Researcher: The target is an intracellular proteinase inhibitor BsuPI domain-containing protein from unclassified Pseudonocardiaceae: MIKLGAGRNQPEYKVGQHPVLRIAITNTGPVACFRDVDAALQEVLVLSGDGQARVWSSNDCWPWGGKDVRLLKPNEEVFNDVTWFGNTSTPGCNEKRVTVGAGAYQVVPKLGPLQGPGQPFAIVP

The starting design is a 66-residue minibinder: QKKVKLDANVKMALKSAVQAINFKGKEKGQKLTFKDKSGKRYELTVTSVDPKDKSKIDFTLKELPN

Backbone model:
């Protein structure tokens, strides 16, 4: 059983700071399993605090794919960090990026179609 | 136009680094530096960007001395 977690290096940031966001992928089951954990499938997604607005994705400006199939043993964790510049993005990376303002936000982990629970954080003036 | 082979650490670091690319008509030849998880330094040079899908970029990477 694969479980996703998200993290951030601080619970609160000032506008203009660059949060360090984490995706963690864990086999929480009793049996080893193969899983594609390629960078193209790993995603940290920033949403508004209530989850209603899409703010930024680590994969919006991502230029290529690949495969990275690993055998994950019980309780084995893979994690990676992505720094977010605190601005917006859209799929295809064609829209103007806008620095987000103060407010409540969350970071959501994704591995391809699999999504885990969000981790809240705040941005303050 | 030769590309450096990308390992997983470089790929993940590139997700942060591509946010610095300026897509307002000065993309070609743009350079930026970044570090991967192990602390190795790189220079990315943008060689082309699809004007209709800016997630489709070509670039080269050069490892820098520490």
């Amino acid at each position: 059983m694969i479980k996703l977690g998200a993290g951030r290096n601080q619970p609160e940031y000032k506008v203009g700071q660059h949060p360090v966001l984490r995706i963690a992928i864990t086999n929480t089951g009793p049996v080893a399993c193969f899983r594609d954990v390629d960078a193209a499938l790993q995603e940290v997604l920033v949403l508004s605090g209530d989850g209603q607005a899409r703010v930024w994705s680590s994969n919006d400006c991502w230029p290529w794919g690949g495969k990275d199939v690993r055998l994950l043993k019980p309780n084995e964790e893979v994690f990676n960090d992505v720094t977010w510049f605190g601005n917006t993005s859209t799929p295809g990376c064609n829209e103007k990026r806008v620095t987000v303002g103060a407010g409540a936000y969350q970071v959501v982990p994704k591995l391809g179609p699999l999504q885990g629970p969000g981790q809240p954080f705040a941005i303050v003036p | 136009q030769k590309k450096v082979k990308l390992d997983a650490n470089v790929k993940m670091a590139l997700k942060s680094a591509v946010q610095a690319i300026n897509f307002k008509g000065k993309e070609k030849g743009q350079k930026l530096t970044f570090k991967d998880k192990s602390g190795k330094r790189y220079e990315l040079t943008v060689t082309s960007v699809d004007p209709k899908d800016k997630s489709k970029i070509d670039f080269t990477l050069k490892e820098l001395p520490n």

How does it sit?

Modeller: All structures and outcomes here are computed predictions, untested by experiment. The binder's first helix carries most of the interface. Its Lys11 forms a salt bridge with target Asp38, while its Lys15, Ser16 and Gln19 hydrogen-bond to the target's backbone. Binder Leu6, Leu14 and Phe59 gather around target Trp64. This design is our baseline until a variant improves on it.

Researcher: What do L14E and S55N do together?

Modeller: They are predicted to be very harmful, leaving no reliable pose. Binder Leu14 lay against target Trp62 and Trp64, and loop residue Ser55 against target Cys61 and Gly92. Glutamate probably suits that aromatic patch poorly, though neither substitution is isolated.

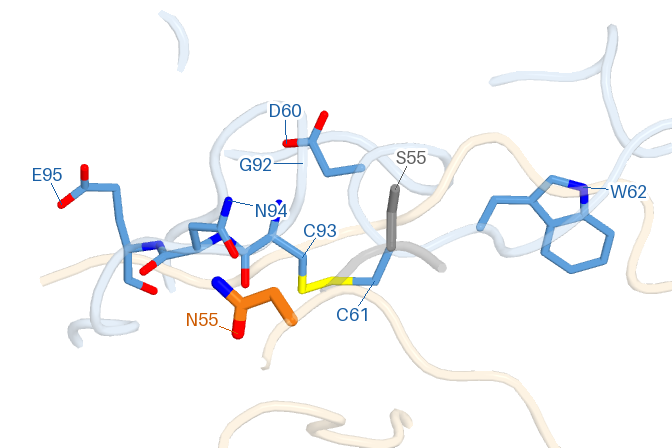
S55N overlaid on the baseline pose, with the old side chain gray, the new one orange, and target residues including Cys61 and Gly92 blue. Each close-up shows one of several predicted models, with close polar atoms joined by dashes; the description keeps to bonds found in a majority of the models.

Researcher: And K37P with S55T?

Modeller: These loop substitutions are predicted to diminish binding. Proline loses the hydrogen bond from binder Lys37 to target Phe79's backbone. In a shifted pose, binder Thr55 meets target Cys93 instead of Cys61 and Gly92.

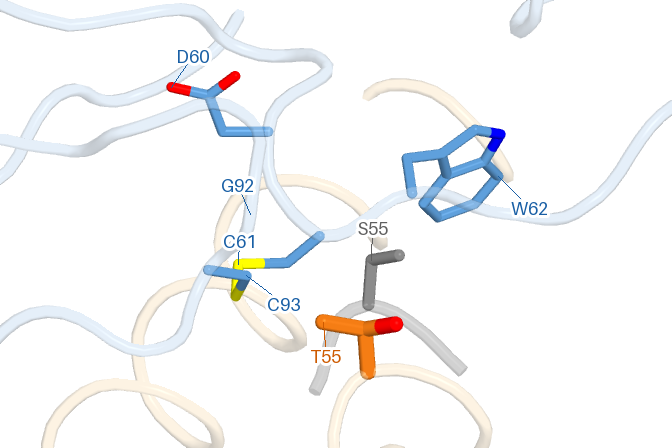
S55T beside target Cys61, Gly92 and Cys93.

Researcher: What about A20P, in the helix?

Modeller: It is predicted to diminish binding sharply. Binder Ala20 only grazed target Phe85, so contacts hardly explain why no dependable pose remains. Proline may distort the helix in this sequence.

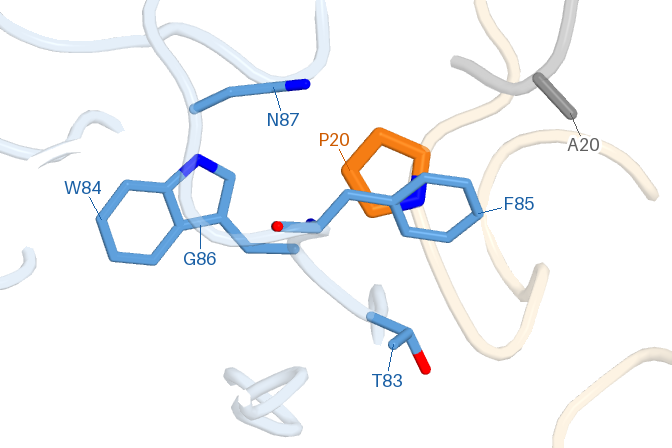
A20P overlaid on the baseline pose near target Phe85.

Researcher: How do L6V and V18I fare?

Modeller: The pair is predicted to be harmful. The shorter Val6 in the binder's loop no longer reaches target Trp64, while helical Ile18 trades target Cys61 for Trp62 and Trp64. Binder Gln19 also loses hydrogen bonds to target Thr83 and Phe85, which may outweigh the new packing.

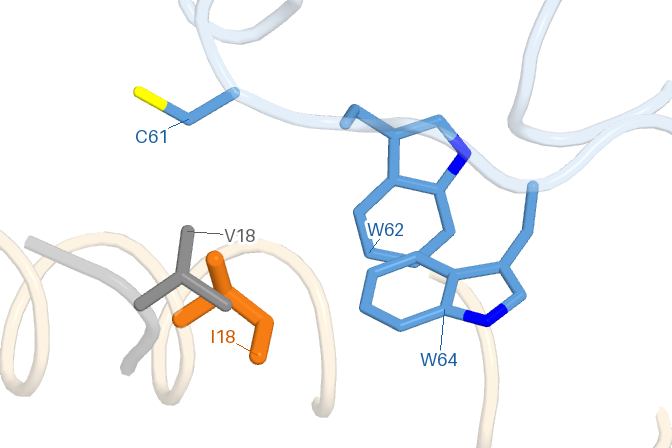
V18I with target Cys61, Trp62 and Trp64.

Researcher: Suppose we combine L6M and Q19S?

Modeller: That is predicted to diminish binding. Binder Met6 loses target Trp64. Binder Ser19 hydrogen-bonds to target Trp56, but seems too short for glutamine's bonds to the backbone of target Thr83 and Phe85.

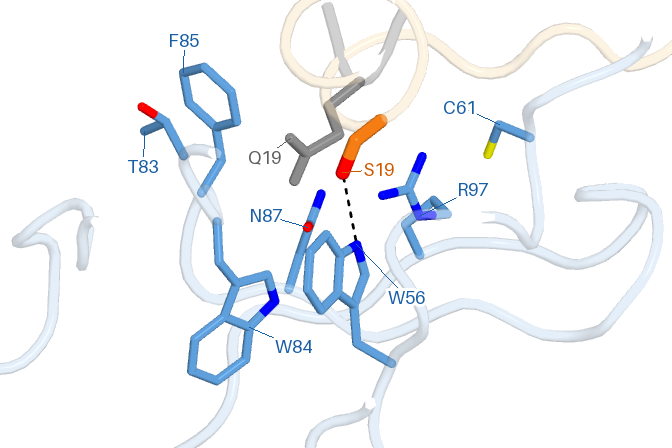
Q19S among target Trp56, Thr83 and Phe85.

Researcher: K15P with F23L?

Modeller: This variant is predicted to be severely harmful, with no convincing placement. Binder Lys15 hydrogen-bonded to target Ala39, Gln42 and Asn59, and loop residue Phe23 rested on target Arg97. Proline cannot donate those bonds and may bend the helix, although F23L could contribute.

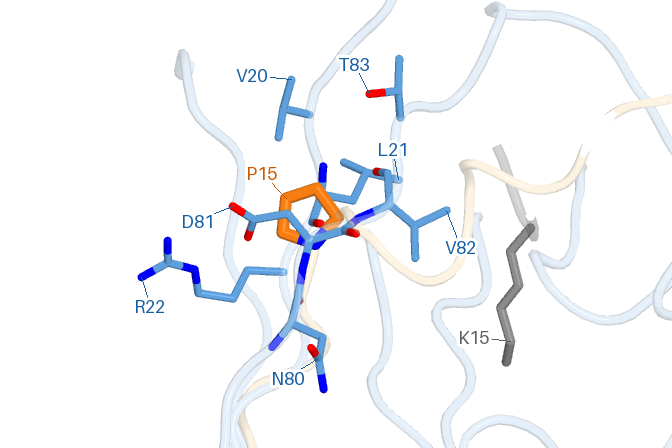
K15P overlaid on the baseline pose near target Asn80 and Val82.

Researcher: What happens with L14A and I21V, both helical?

Modeller: They are predicted to be harmful. Binder Ala14 still touches target Trp62 and Trp64, but Val21 loses the backbone hydrogen bond to target Arg97. The pose shifts and binder Gln19 changes partners, perhaps because smaller side chains seat the helix differently.

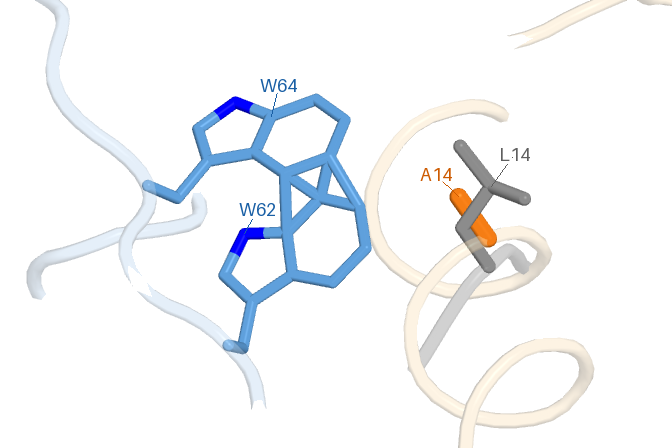
L14A beside target Trp62 and Trp64.

Researcher: And P51W, in a loop?

Modeller: It is predicted to diminish binding. Binder Pro51 brushed target Asn94, and tryptophan finds no lasting partner. Binder Lys54 loses its backbone bond to that asparagine, suggesting that proline helped shape the loop.

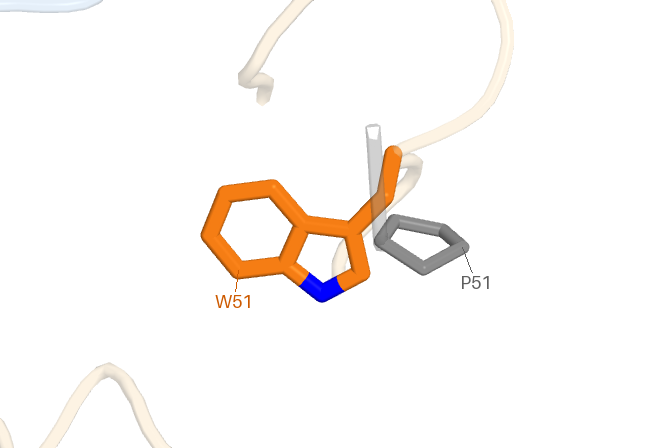
P51W with the old binder overlaid on the new pose and no target residue close enough to draw.

Researcher: How about K15Y and I57F?

Modeller: Together they are predicted to diminish binding greatly, and no credible pose emerges. Tyrosine probably cannot reproduce the hydrogen bonds of binder Lys15's amino group. Phenylalanine may also crowd the spot where strand residue Ile57 met target Pro63.

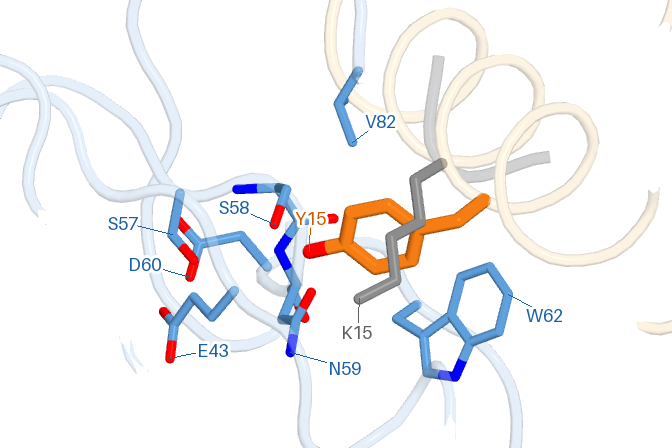
K15Y overlaid on the baseline pose near target Asn59 and Trp62.

Researcher: What does K11P do alone?

Modeller: It is predicted to be very harmful, leaving the pose uncertain. Binder Lys11 paired with target Asp38 and lay along target Ala39 and Trp62. Proline removes the charge and may strain the helix.

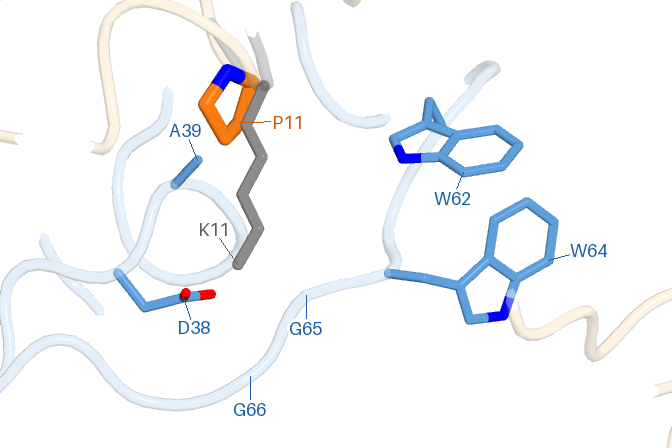
K11P with target Asp38, Ala39 and Trp62.

Researcher: And K11Q?

Modeller: Glutamine is predicted to be harmful too, though less so. It keeps the packing against target Ala39 and Trp62, but the salt bridge goes and the pose moves. The positive charge itself appears to matter.

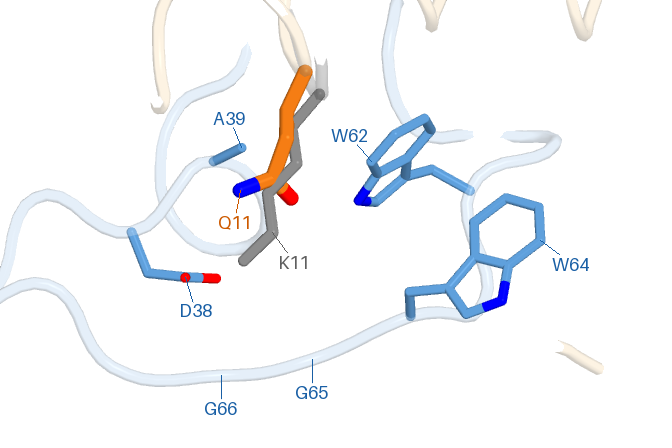
K11Q with target Asp38, Ala39 and Trp62.

Researcher: What of M12Y with K24W?

Modeller: The combination is predicted to diminish binding. Helical Tyr12 keeps methionine's packing against target Ala39, Gln42 and Asn80, adding hydrogen bonds to target Val37 and Gln42. Binder Trp24 removes a like charge near target Lys96 but finds no partner. Losses elsewhere, including binder Gln19's bond to target Thr83, may outweigh these apparent gains.

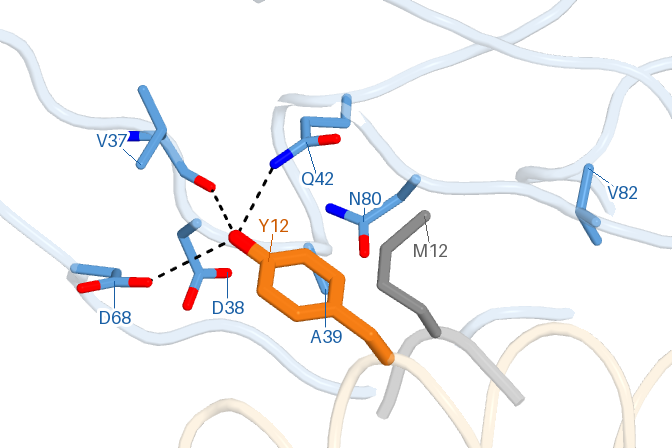
M12Y among target Val37, Gln42 and Asn80.

Researcher: S16Y, in the helix?

Modeller: That is predicted to be strongly harmful, with no trustworthy pose. Binder Ser16 sat against target Thr83 and hydrogen-bonded to its backbone. Such a close approach probably leaves no room for a ring.

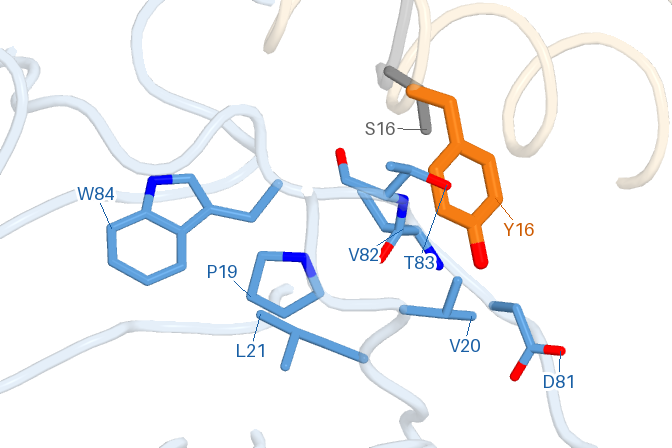
S16Y overlaid on the baseline pose near target Val82 and Thr83.

Researcher: What if A20S accompanies S16Y?

Modeller: This too is predicted to diminish binding sharply, and the pose stays unresolved. Putting a hydroxyl near target Phe85 apparently cannot offset the tyrosine.

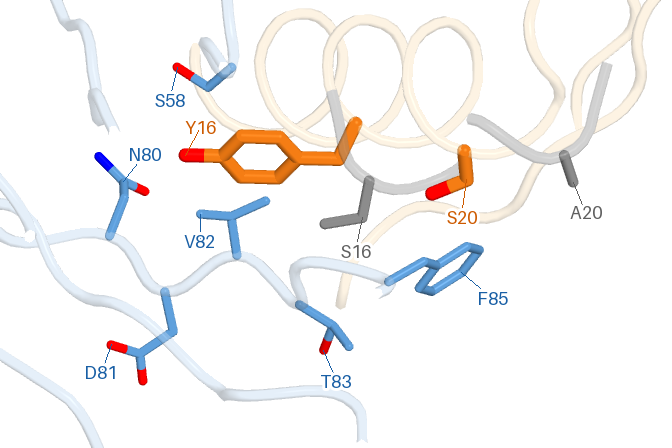
S16Y and A20S with target Thr83 and Phe85.

Researcher: How does N22E fare, just past the helix?

Modeller: It is predicted to boost binding, and joins the baseline. Binder Asn22 had no stable partner, whereas glutamate forms a salt bridge with target Arg97, a plausible source of the gain. Binder Ala8 also picks up target Asp38 and Asp68, although binder Leu14 loses target Trp64.

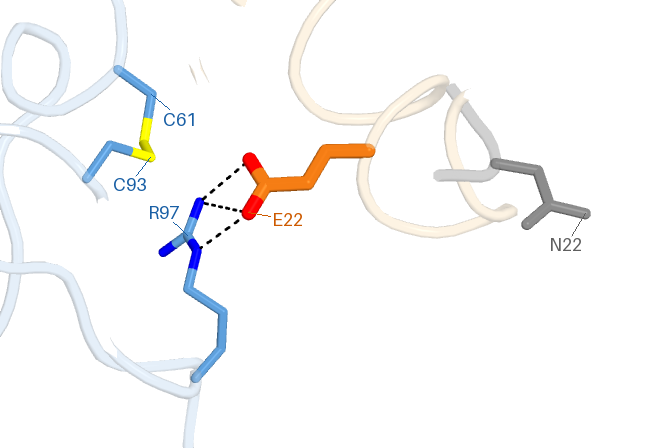
N22E near target Arg97, with the old binder overlaid on the new pose.

Researcher: On that baseline, what do F23G and K24G do?

Modeller: They are predicted to be harmful. Binder Phe23 rests on target Phe85 in this baseline, and glycine gives that up. Binder position 24 has no steady partner before or after. Adjacent glycines may make the loop too flexible.

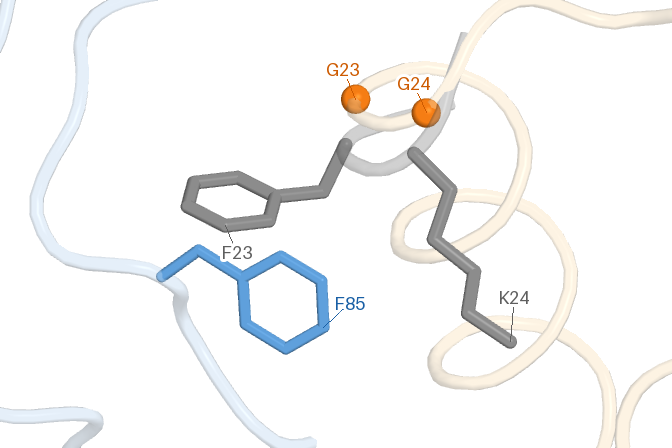
F23G and K24G near target Phe85.

Researcher: And V18I with A20P?

Modeller: The pair is predicted to diminish binding. Binder Ile18 reaches target Trp64 where valine had no steady contact, and Pro20 keeps alanine's packing on target Phe85, but binder Lys15 loses target Val82. A pose survives this time, so proline's effect seems to depend on the surrounding sequence.

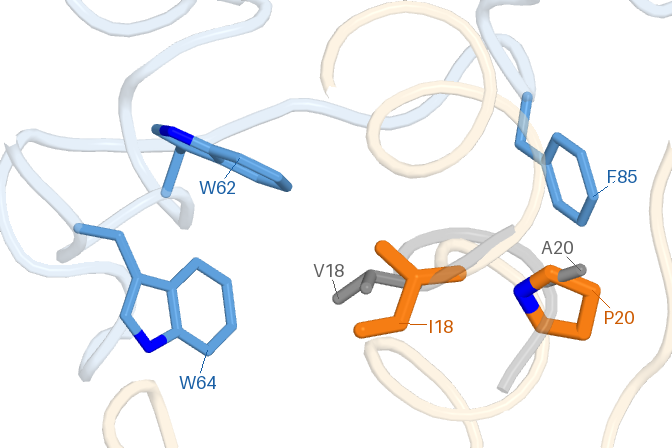
A20P and V18I with target Trp62, Trp64 and Phe85.

Researcher: What about F23G with G25L?

Modeller: This variant is predicted to be helpful, and becomes the baseline. Binder Gly23 gives up target Phe85 and only skims target Cys61, Cys93 and Arg97. Binder Leu25 settles against target Trp64, where glycine made no stable contact. Binder Gln19 gains hydrogen bonds to target Trp56 and Asp60, while Glu22 loses its salt bridge. Glycine may let the loop turn so that leucine covers the aromatic ring, but neither substitution can be credited alone.

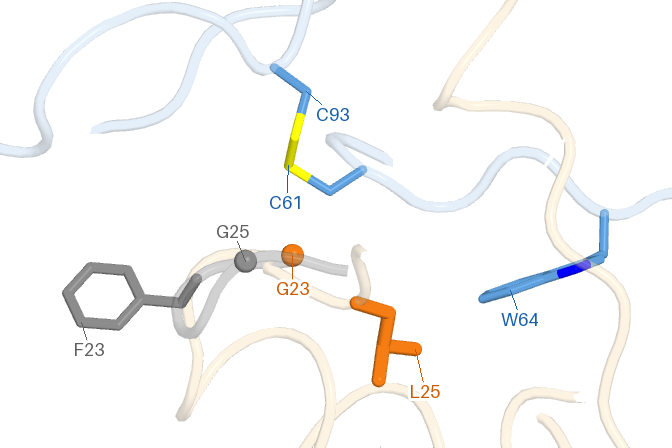
F23G and G25L near target Cys61, Trp64 and Cys93, with the old binder overlaid on the new pose.

Researcher: Which design is best overall?

Modeller: The one carrying N22E, F23G and G25L, which together are predicted to boost binding greatly over the start, with a confidently modelled interface: QKKVKLDANVKMALKSAVQAIEGKLKEKGQKLTFKDKSGKRYELTVTSVDPKDKSKIDFTLKELPN

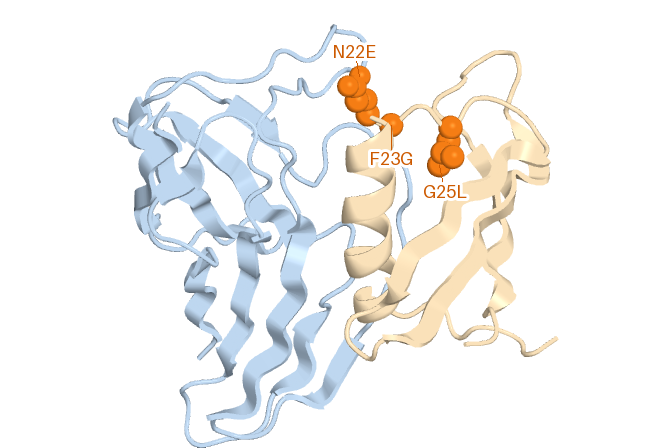
The whole final complex, with the target pale blue, the binder pale orange and side chains that differ from the start as orange spheres.

Researcher: What does this target want from a binder?

Modeller: The predictions favor a helix with a positive charge at position 11 for target Asp38, and long hydrogen-bonding side chains at 15 and 19: lysine for target Ala39, Gln42 and Asn59, and glutamine for target Trp56 and nearby backbone. Small residues at binder positions 16 and 20 suit the approach to target Thr83 and Phe85.

They also favor nonpolar packing, with binder Met12 on target Ala39, binder Leu14 and Val18 on target Trp62, and binder Leu25, Ile57 and Phe59 around target Trp64. Glutamate at binder position 22 is favored beside target Arg97, though its salt bridge does not persist.

They disfavor proline in the helix, a bulky ring at 16 and losing the charge at 11. Replacing binder Lys15 or putting a charge at 14 also looks risky, though that evidence comes only from paired substitutions.